# Side-chain swaps in a minibinder against an M15 family metallopeptidase

The target was an M15 family metallopeptidase from Peribacillus, or possibly one domain of it. Its site consisted mainly of loops, with aromatic and charged side chains, alongside parts of strands and helices. The binder was a 74-residue design with three helices and a tail.

Target sequence: MKVALRTLLERSVKKMGNGMNPVVKASALEMVERAYNEGITVQISAGYRSLEEQANLFGQGRVYSYKGKNYSNLAKPIVTNAKPGQSYHNYGLAIDFFIVSDDGRRAIWTVNSKWQRVAAIGKGLGFKWGGDWSSFKDYPHLKMTGGLS

Starting binder: QLTEEDREEFRNYMRQVLKTGGGSVIAEAFQVFVREFAKEKGIKSPKEIDRVQLEFYKVQSEFMSKVQFLDDDQ

All structures and outcomes were computed rather than measured, so every statement about binding is a prediction. Each trial applied swaps to the working design, the best binder up to that point, and was compared with it. The swaps were carried forward only if the trial ranked higher.

## The binder's tail and helix ends

Trial 1, Gly21→Asn + Phe69→Ile, was predicted to improve binding and became the working design. Asn21 added a hydrogen bond to target Gln60, where glycine had no steady contact. Phe69 had touched only target Arg106, whereas Ile69 lay against Phe98, Val100 and Arg105 through Ala107 and made a backbone hydrogen bond with Arg105. Either swap could have supplied the gain.

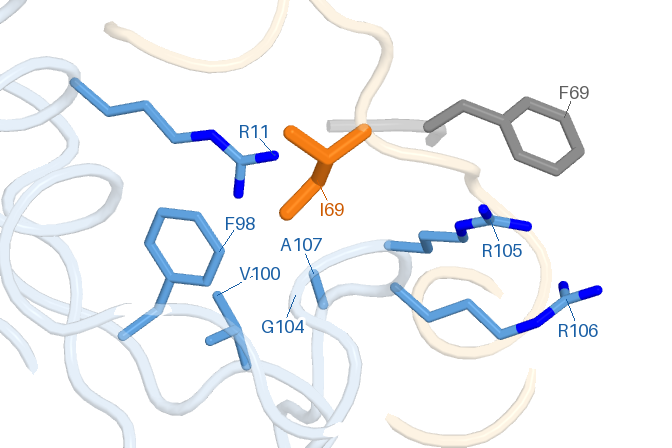
Phe69→Ile near target Phe98, Val100 and Arg105 through Ala107, with the old side chain gray, the new one orange and target residues blue. In every panel, a dashed line is a polar contact in that particular model; the discussion ignores those that don't recur across predictions.

In trial 2, Asp50→Asn + Gln60→Leu + Gln68→Asp was predicted to stabilize the complex, and all three swaps were kept. Asp68 formed salt bridges with target Arg105 and Arg106, a natural match for an acid. Leu60 offered target Trp109 a more hydrophobic partner, and Asn50 exchanged a salt bridge with target Lys137 for a hydrogen bond to Tyr139. Their separate contributions were unresolved.

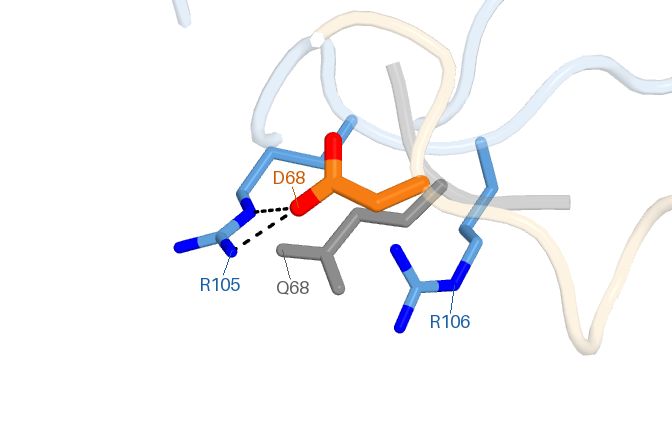
Gln68→Asp beside target Arg105 and Arg106.

Gly23→Thr + Val25→Met, in trial 3, left the ranking about level and was not kept. Met25 reached beyond target Leu57 to Arg49 and Val79, while Thr23 only grazed target Lys15 and Phe98. The wider reach brought no evident benefit.

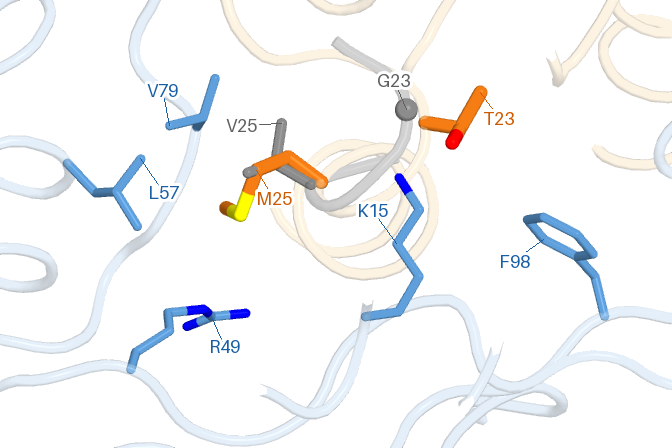
Val25→Met and Gly23→Thr with target Lys15, Arg49, Leu57, Val79 and Phe98.

## The target's Trp109 and Phe136 loops

Trial 4, Asn21→Gln + Ser61→Phe + Ile69→Glu, ranked lower. Gln21 still bonded to target Gln60, but Phe61 gave up serine's hydrogen bonds to target Trp109 and Thr110. Glu69 touched only target Arg105, and binder Leu70 took over the contact with Phe98. A bulky ring pressed against the loop was one plausible cause.

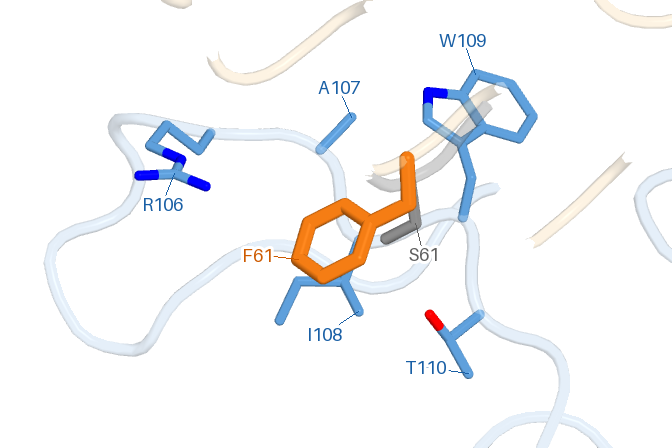
Ser61→Phe along target Arg106 through Thr110.

Asn21→Gly + Tyr57→Phe was predicted to impair binding in trial 5. Gly21 lost the hydrogen bond to target Gln60, while Phe57 retained tyrosine's packing against target Trp109, Val111 and Tyr139. This suggested that Asn21 was useful, although the missing hydroxyl could also have mattered.

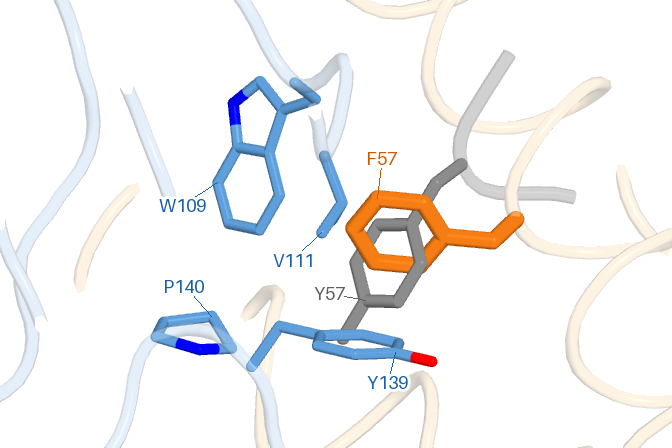
Tyr57→Phe among target Trp109, Val111, Tyr139 and Pro140.

Trial 6 combined Ala27→Lys + Pro46→Ala and was predicted to be harmless, without improving the ranking. Alanine at 27 had sat against target Asp96 and Pro140; lysine added salt bridges to Asp96 and Asp138 and a hydrogen bond to His141. The cost of removing water from these charges may have offset the new bonds. Ala46 still touched target Ser135.

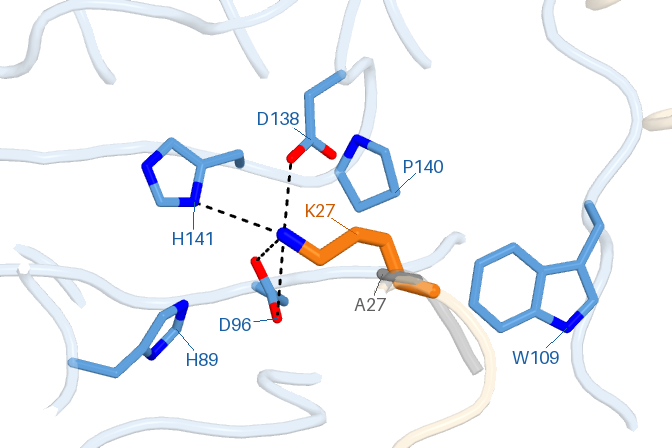
Ala27→Lys near target Asp96, Asp138 and His141.

In trial 7, Gln53→Val + Ser61→Ala was computed to be neutral. Val53 stayed against target Phe136 but lost the hydrogen bond to the Lys137 backbone. Ala61 kept the packing against target Trp109 and Thr110 without serine's hydrogen bonds, implying that small size mattered more than the hydroxyl.

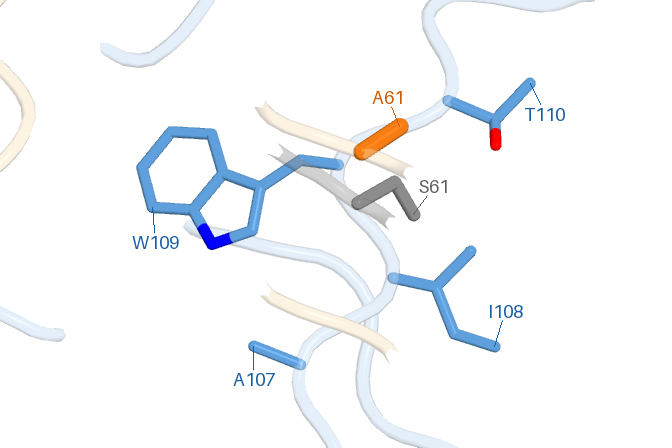
Ser61→Ala beside target Trp109 and Thr110.

## The middle of the interface

Trial 8, Glu28→Trp + Gln53→Glu + Leu54→Ile, was predicted to destabilize the complex severely. Trp28 touched target Arg49, Leu57 and His89 and bonded to Asp96, but forfeited glutamate's salt bridge with Arg49 and hydrogen bond to Thr80. Ile54 lost leucine's contacts with target Val111 and Tyr139, whereas Glu53 preserved those of glutamine. The losses at 28 and 54 were the likeliest causes.

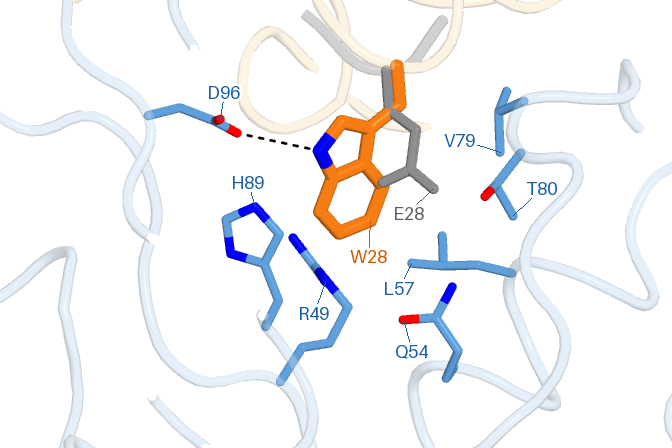
Glu28→Trp among target Arg49, Leu57, Thr80, His89 and Asp96.

Gln31→Met + Gln53→Val ranked about the same as the working design in trial 9. Both glutamines had hydrogen-bonded to the backbone of target Lys137; Met31 instead rested on target Phe136 and Val53 on Tyr139. Nonpolar packing may have compensated for the lost bonds.

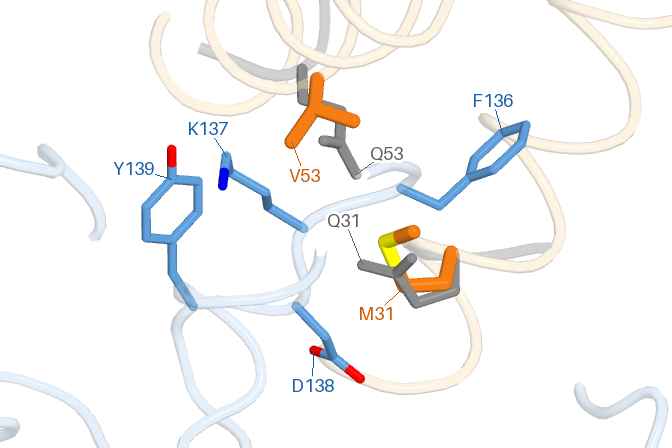
Gln31→Met and Gln53→Val along target Phe136 through Tyr139.

Trial 10, Gln16→Arg + Ile26→Leu + Ser65→Glu, was also computed to make little difference. Arg16 stayed on target Pro77 and added a hydrogen bond to the Ala75 backbone. Leu26 preserved hydrophobic contact with target Trp109. Position 65 bonded to target Arg106 through its own backbone, which probably explained its tolerance.

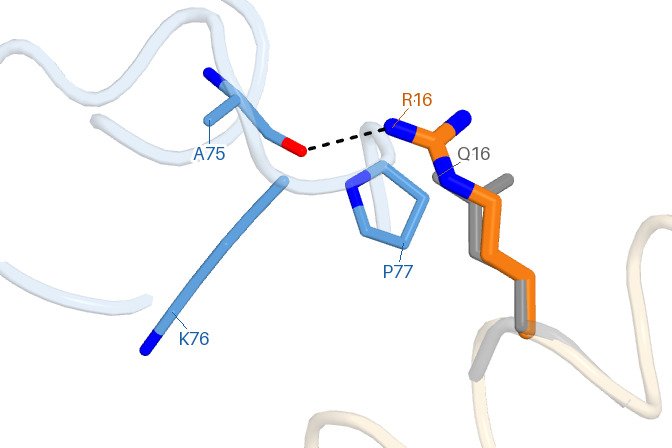
Gln16→Arg beside target Ala75, Lys76 and Pro77.

In trial 11, Thr20→Gln + Ile26→Arg + Val32→Leu was predicted to be harmful. Gln20 kept contact with target Lys76 but lost Pro77, and Leu32 touched the same target residues as valine, Ile78 through Thr80. Arg26 remained against target Trp109, placing a charge where a hydrophobic side chain may have fitted better.

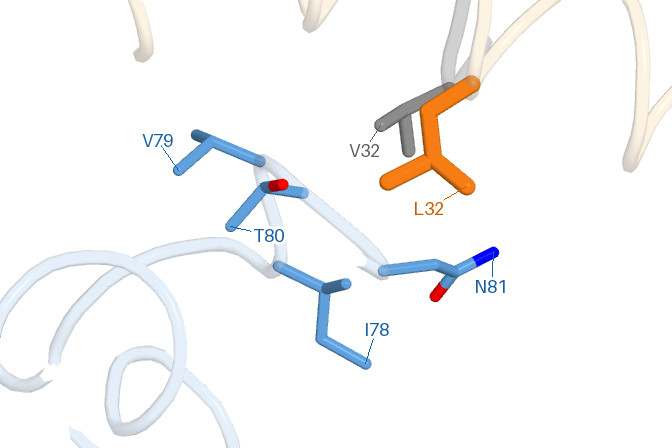
Val32→Leu against target Ile78, Val79 and Thr80.

Gln16→Met + Ala27→Leu + Lys58→Arg was computed to be unfavorable in trial 12. Met16 still touched target Pro77, and position 58 had little contact before or after. Leu27 contacted target Trp109 and Pro140 but not Asp96, and binder Ser61 lost contacts with target Thr110. Since lysine had been tolerated at 27, branched, nonpolar bulk near the target's acids was a likelier problem than length.

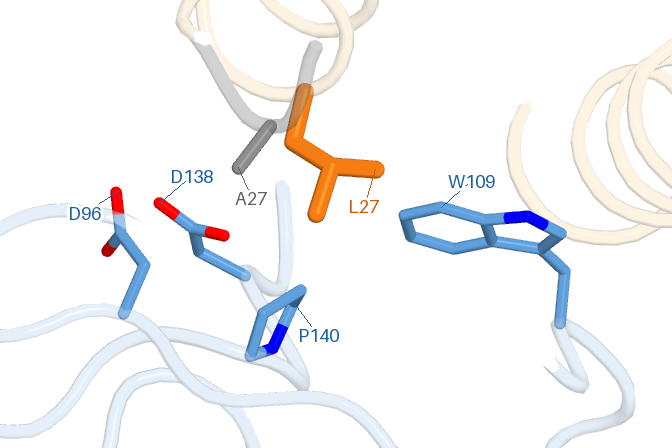
Ala27→Leu near target Asp96, Trp109, Asp138 and Pro140.

## Around the target's Trp109 and Arg105

Trial 13, Gln53→Asn + Ser61→Ala, produced essentially no predicted change. Asn53 reproduced glutamine's contacts with target Phe136 and Lys137. Ala61 again packed against target Trp109 and Thr110 without hydrogen bonds, supporting the view that the hydroxyl was dispensable.

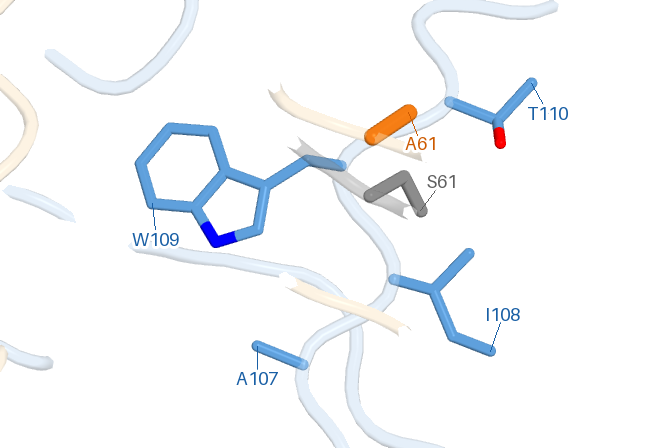
Ser61→Ala along target Ala107 through Thr110.

For trial 14, Asn21→Gln + Leu60→Phe, the prediction was impaired binding. Gln21 kept the hydrogen bond to target Gln60, and binder Phe60 still met target Trp109. Elsewhere, binder Leu54 lost contact with target Tyr139, but the contacts did not clearly explain the decline.

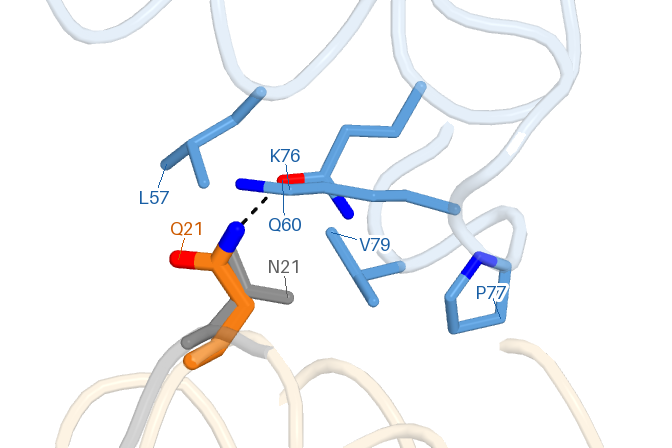
Asn21→Gln near target Leu57, Gln60 and Val79.

Ala29→His + Asp68→Tyr ranked lower in trial 15. His29 gained a hydrogen bond to the backbone of target Val79, which alanine had only brushed. Tyr68 lost both salt bridges to target Arg105 and Arg106, and binder Leu70 replaced Ile69 against target Phe98. Loss of the charge pairing probably outweighed the new bond.

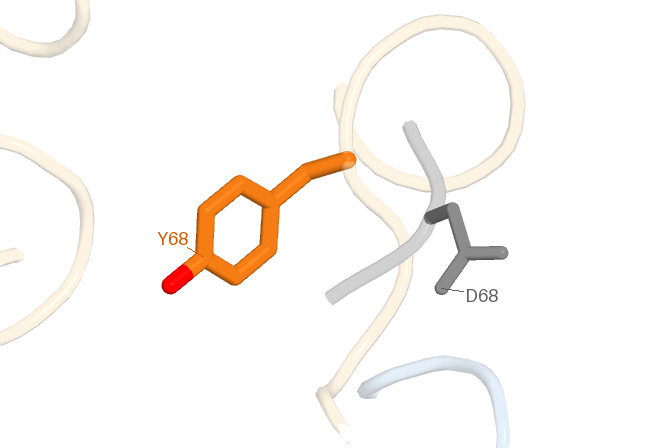
Asp68→Tyr, with the old binder laid onto the new pose and no target residue close enough to be drawn.

Trial 16, Ile26→Gln + Leu60→Val, was predicted to destabilize the complex. Both positions still touched target Trp109, so the contacts alone gave no clear explanation. Polar glutamine and shorter valine may have covered its ring less effectively.

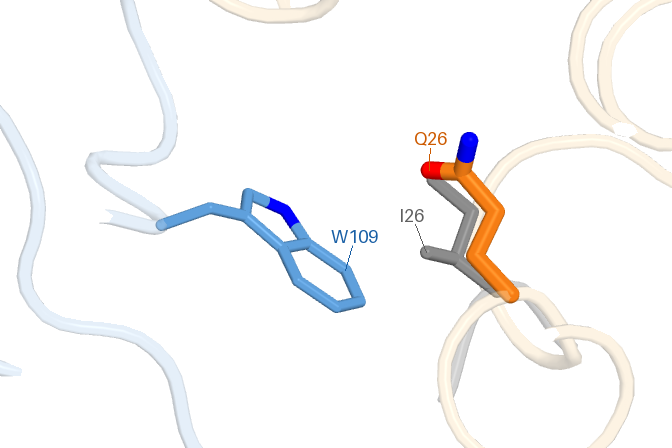
Ile26→Gln beside target Trp109.

In trial 17, Ala38→Leu + Ile69→Thr was computed to be neither helpful nor harmful. Leu38 remained on target Phe136. Thr69 retained only the contact with target Arg105, but binder Leu70 moved onto target Phe98, suggesting that the tail could cover this patch in more than one way.

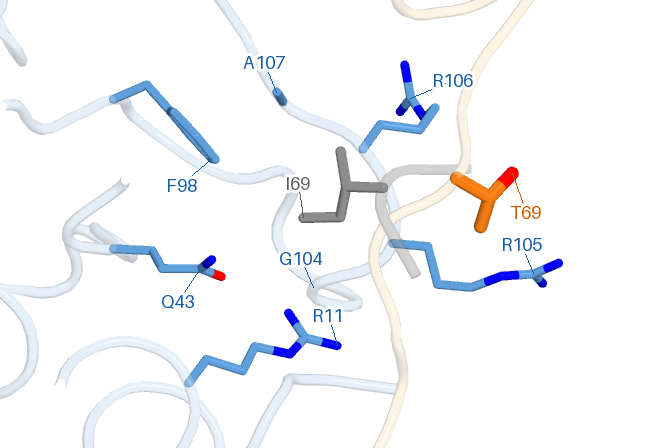
Ile69→Thr near target Phe98 and Arg105 through Ala107.

Trial 18, Asn21→Leu + Ser61→Phe, ranked far lower. Leu21 touched target Leu57, Gln60 and Val79 but lost the hydrogen bond, while binder Val17 and Thr20 lost contacts with target Val79 and Pro77. Phe61 met target Ile108 and Trp109 but left Thr110. Crowding at either position could have contributed.

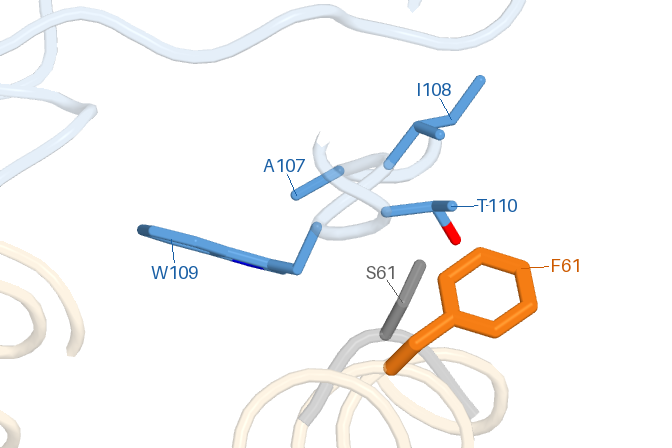
Ser61→Phe against target Ala107 through Thr110.

## The complete interface

The best design overall came from trial 2 and carried Gly21→Asn + Asp50→Asn + Gln60→Leu + Gln68→Asp + Phe69→Ile. It ranked higher than the start, and its interface was predicted with confidence.

Final binder: QLTEEDREEFRNYMRQVLKTNGGSVIAEAFQVFVREFAKEKGIKSPKEINRVQLEFYKVLSEFMSKVDILDDDQ

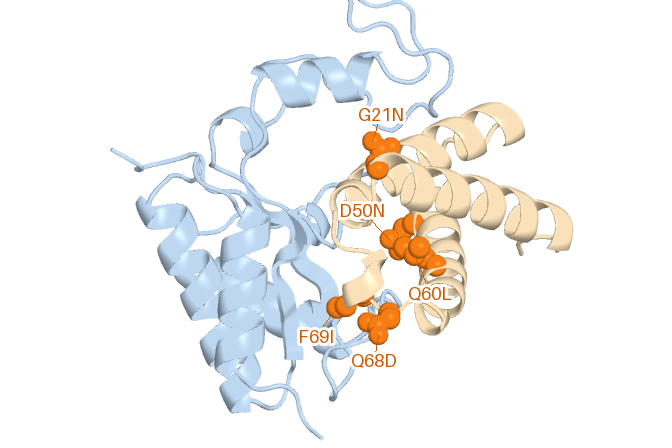
The final complex, with the target pale blue, the binder pale orange and side chains that differ from the start shown as orange spheres.

Because swaps were made in groups, the preferences at individual positions remained inferences. The predictions favored hydrophobic cover for target Trp109, with isoleucine or leucine at binder position 26 and leucine at 60, next to a small serine or alanine at 61. They also favored retaining binder Leu54 and Tyr57 against target Val111 and Tyr139, and Ile69 near target Phe98, although threonine was tolerated there.

The favored polar partners were binder Glu28 for target Arg49 and Thr80, Asp68 for target Arg105 and Arg106, and Asn21 for target Gln60. Binder positions 31, 38 and 53, around target Phe136, were more permissive.

The predictions argued against aromatic replacements at binder positions 28, 60, 61 and 68, polar or charged side chains at 26, leucine at 27, and replacing Asn21 with glycine, glutamine or leucine. Extra contacts from longer side chains did not by themselves improve predicted binding.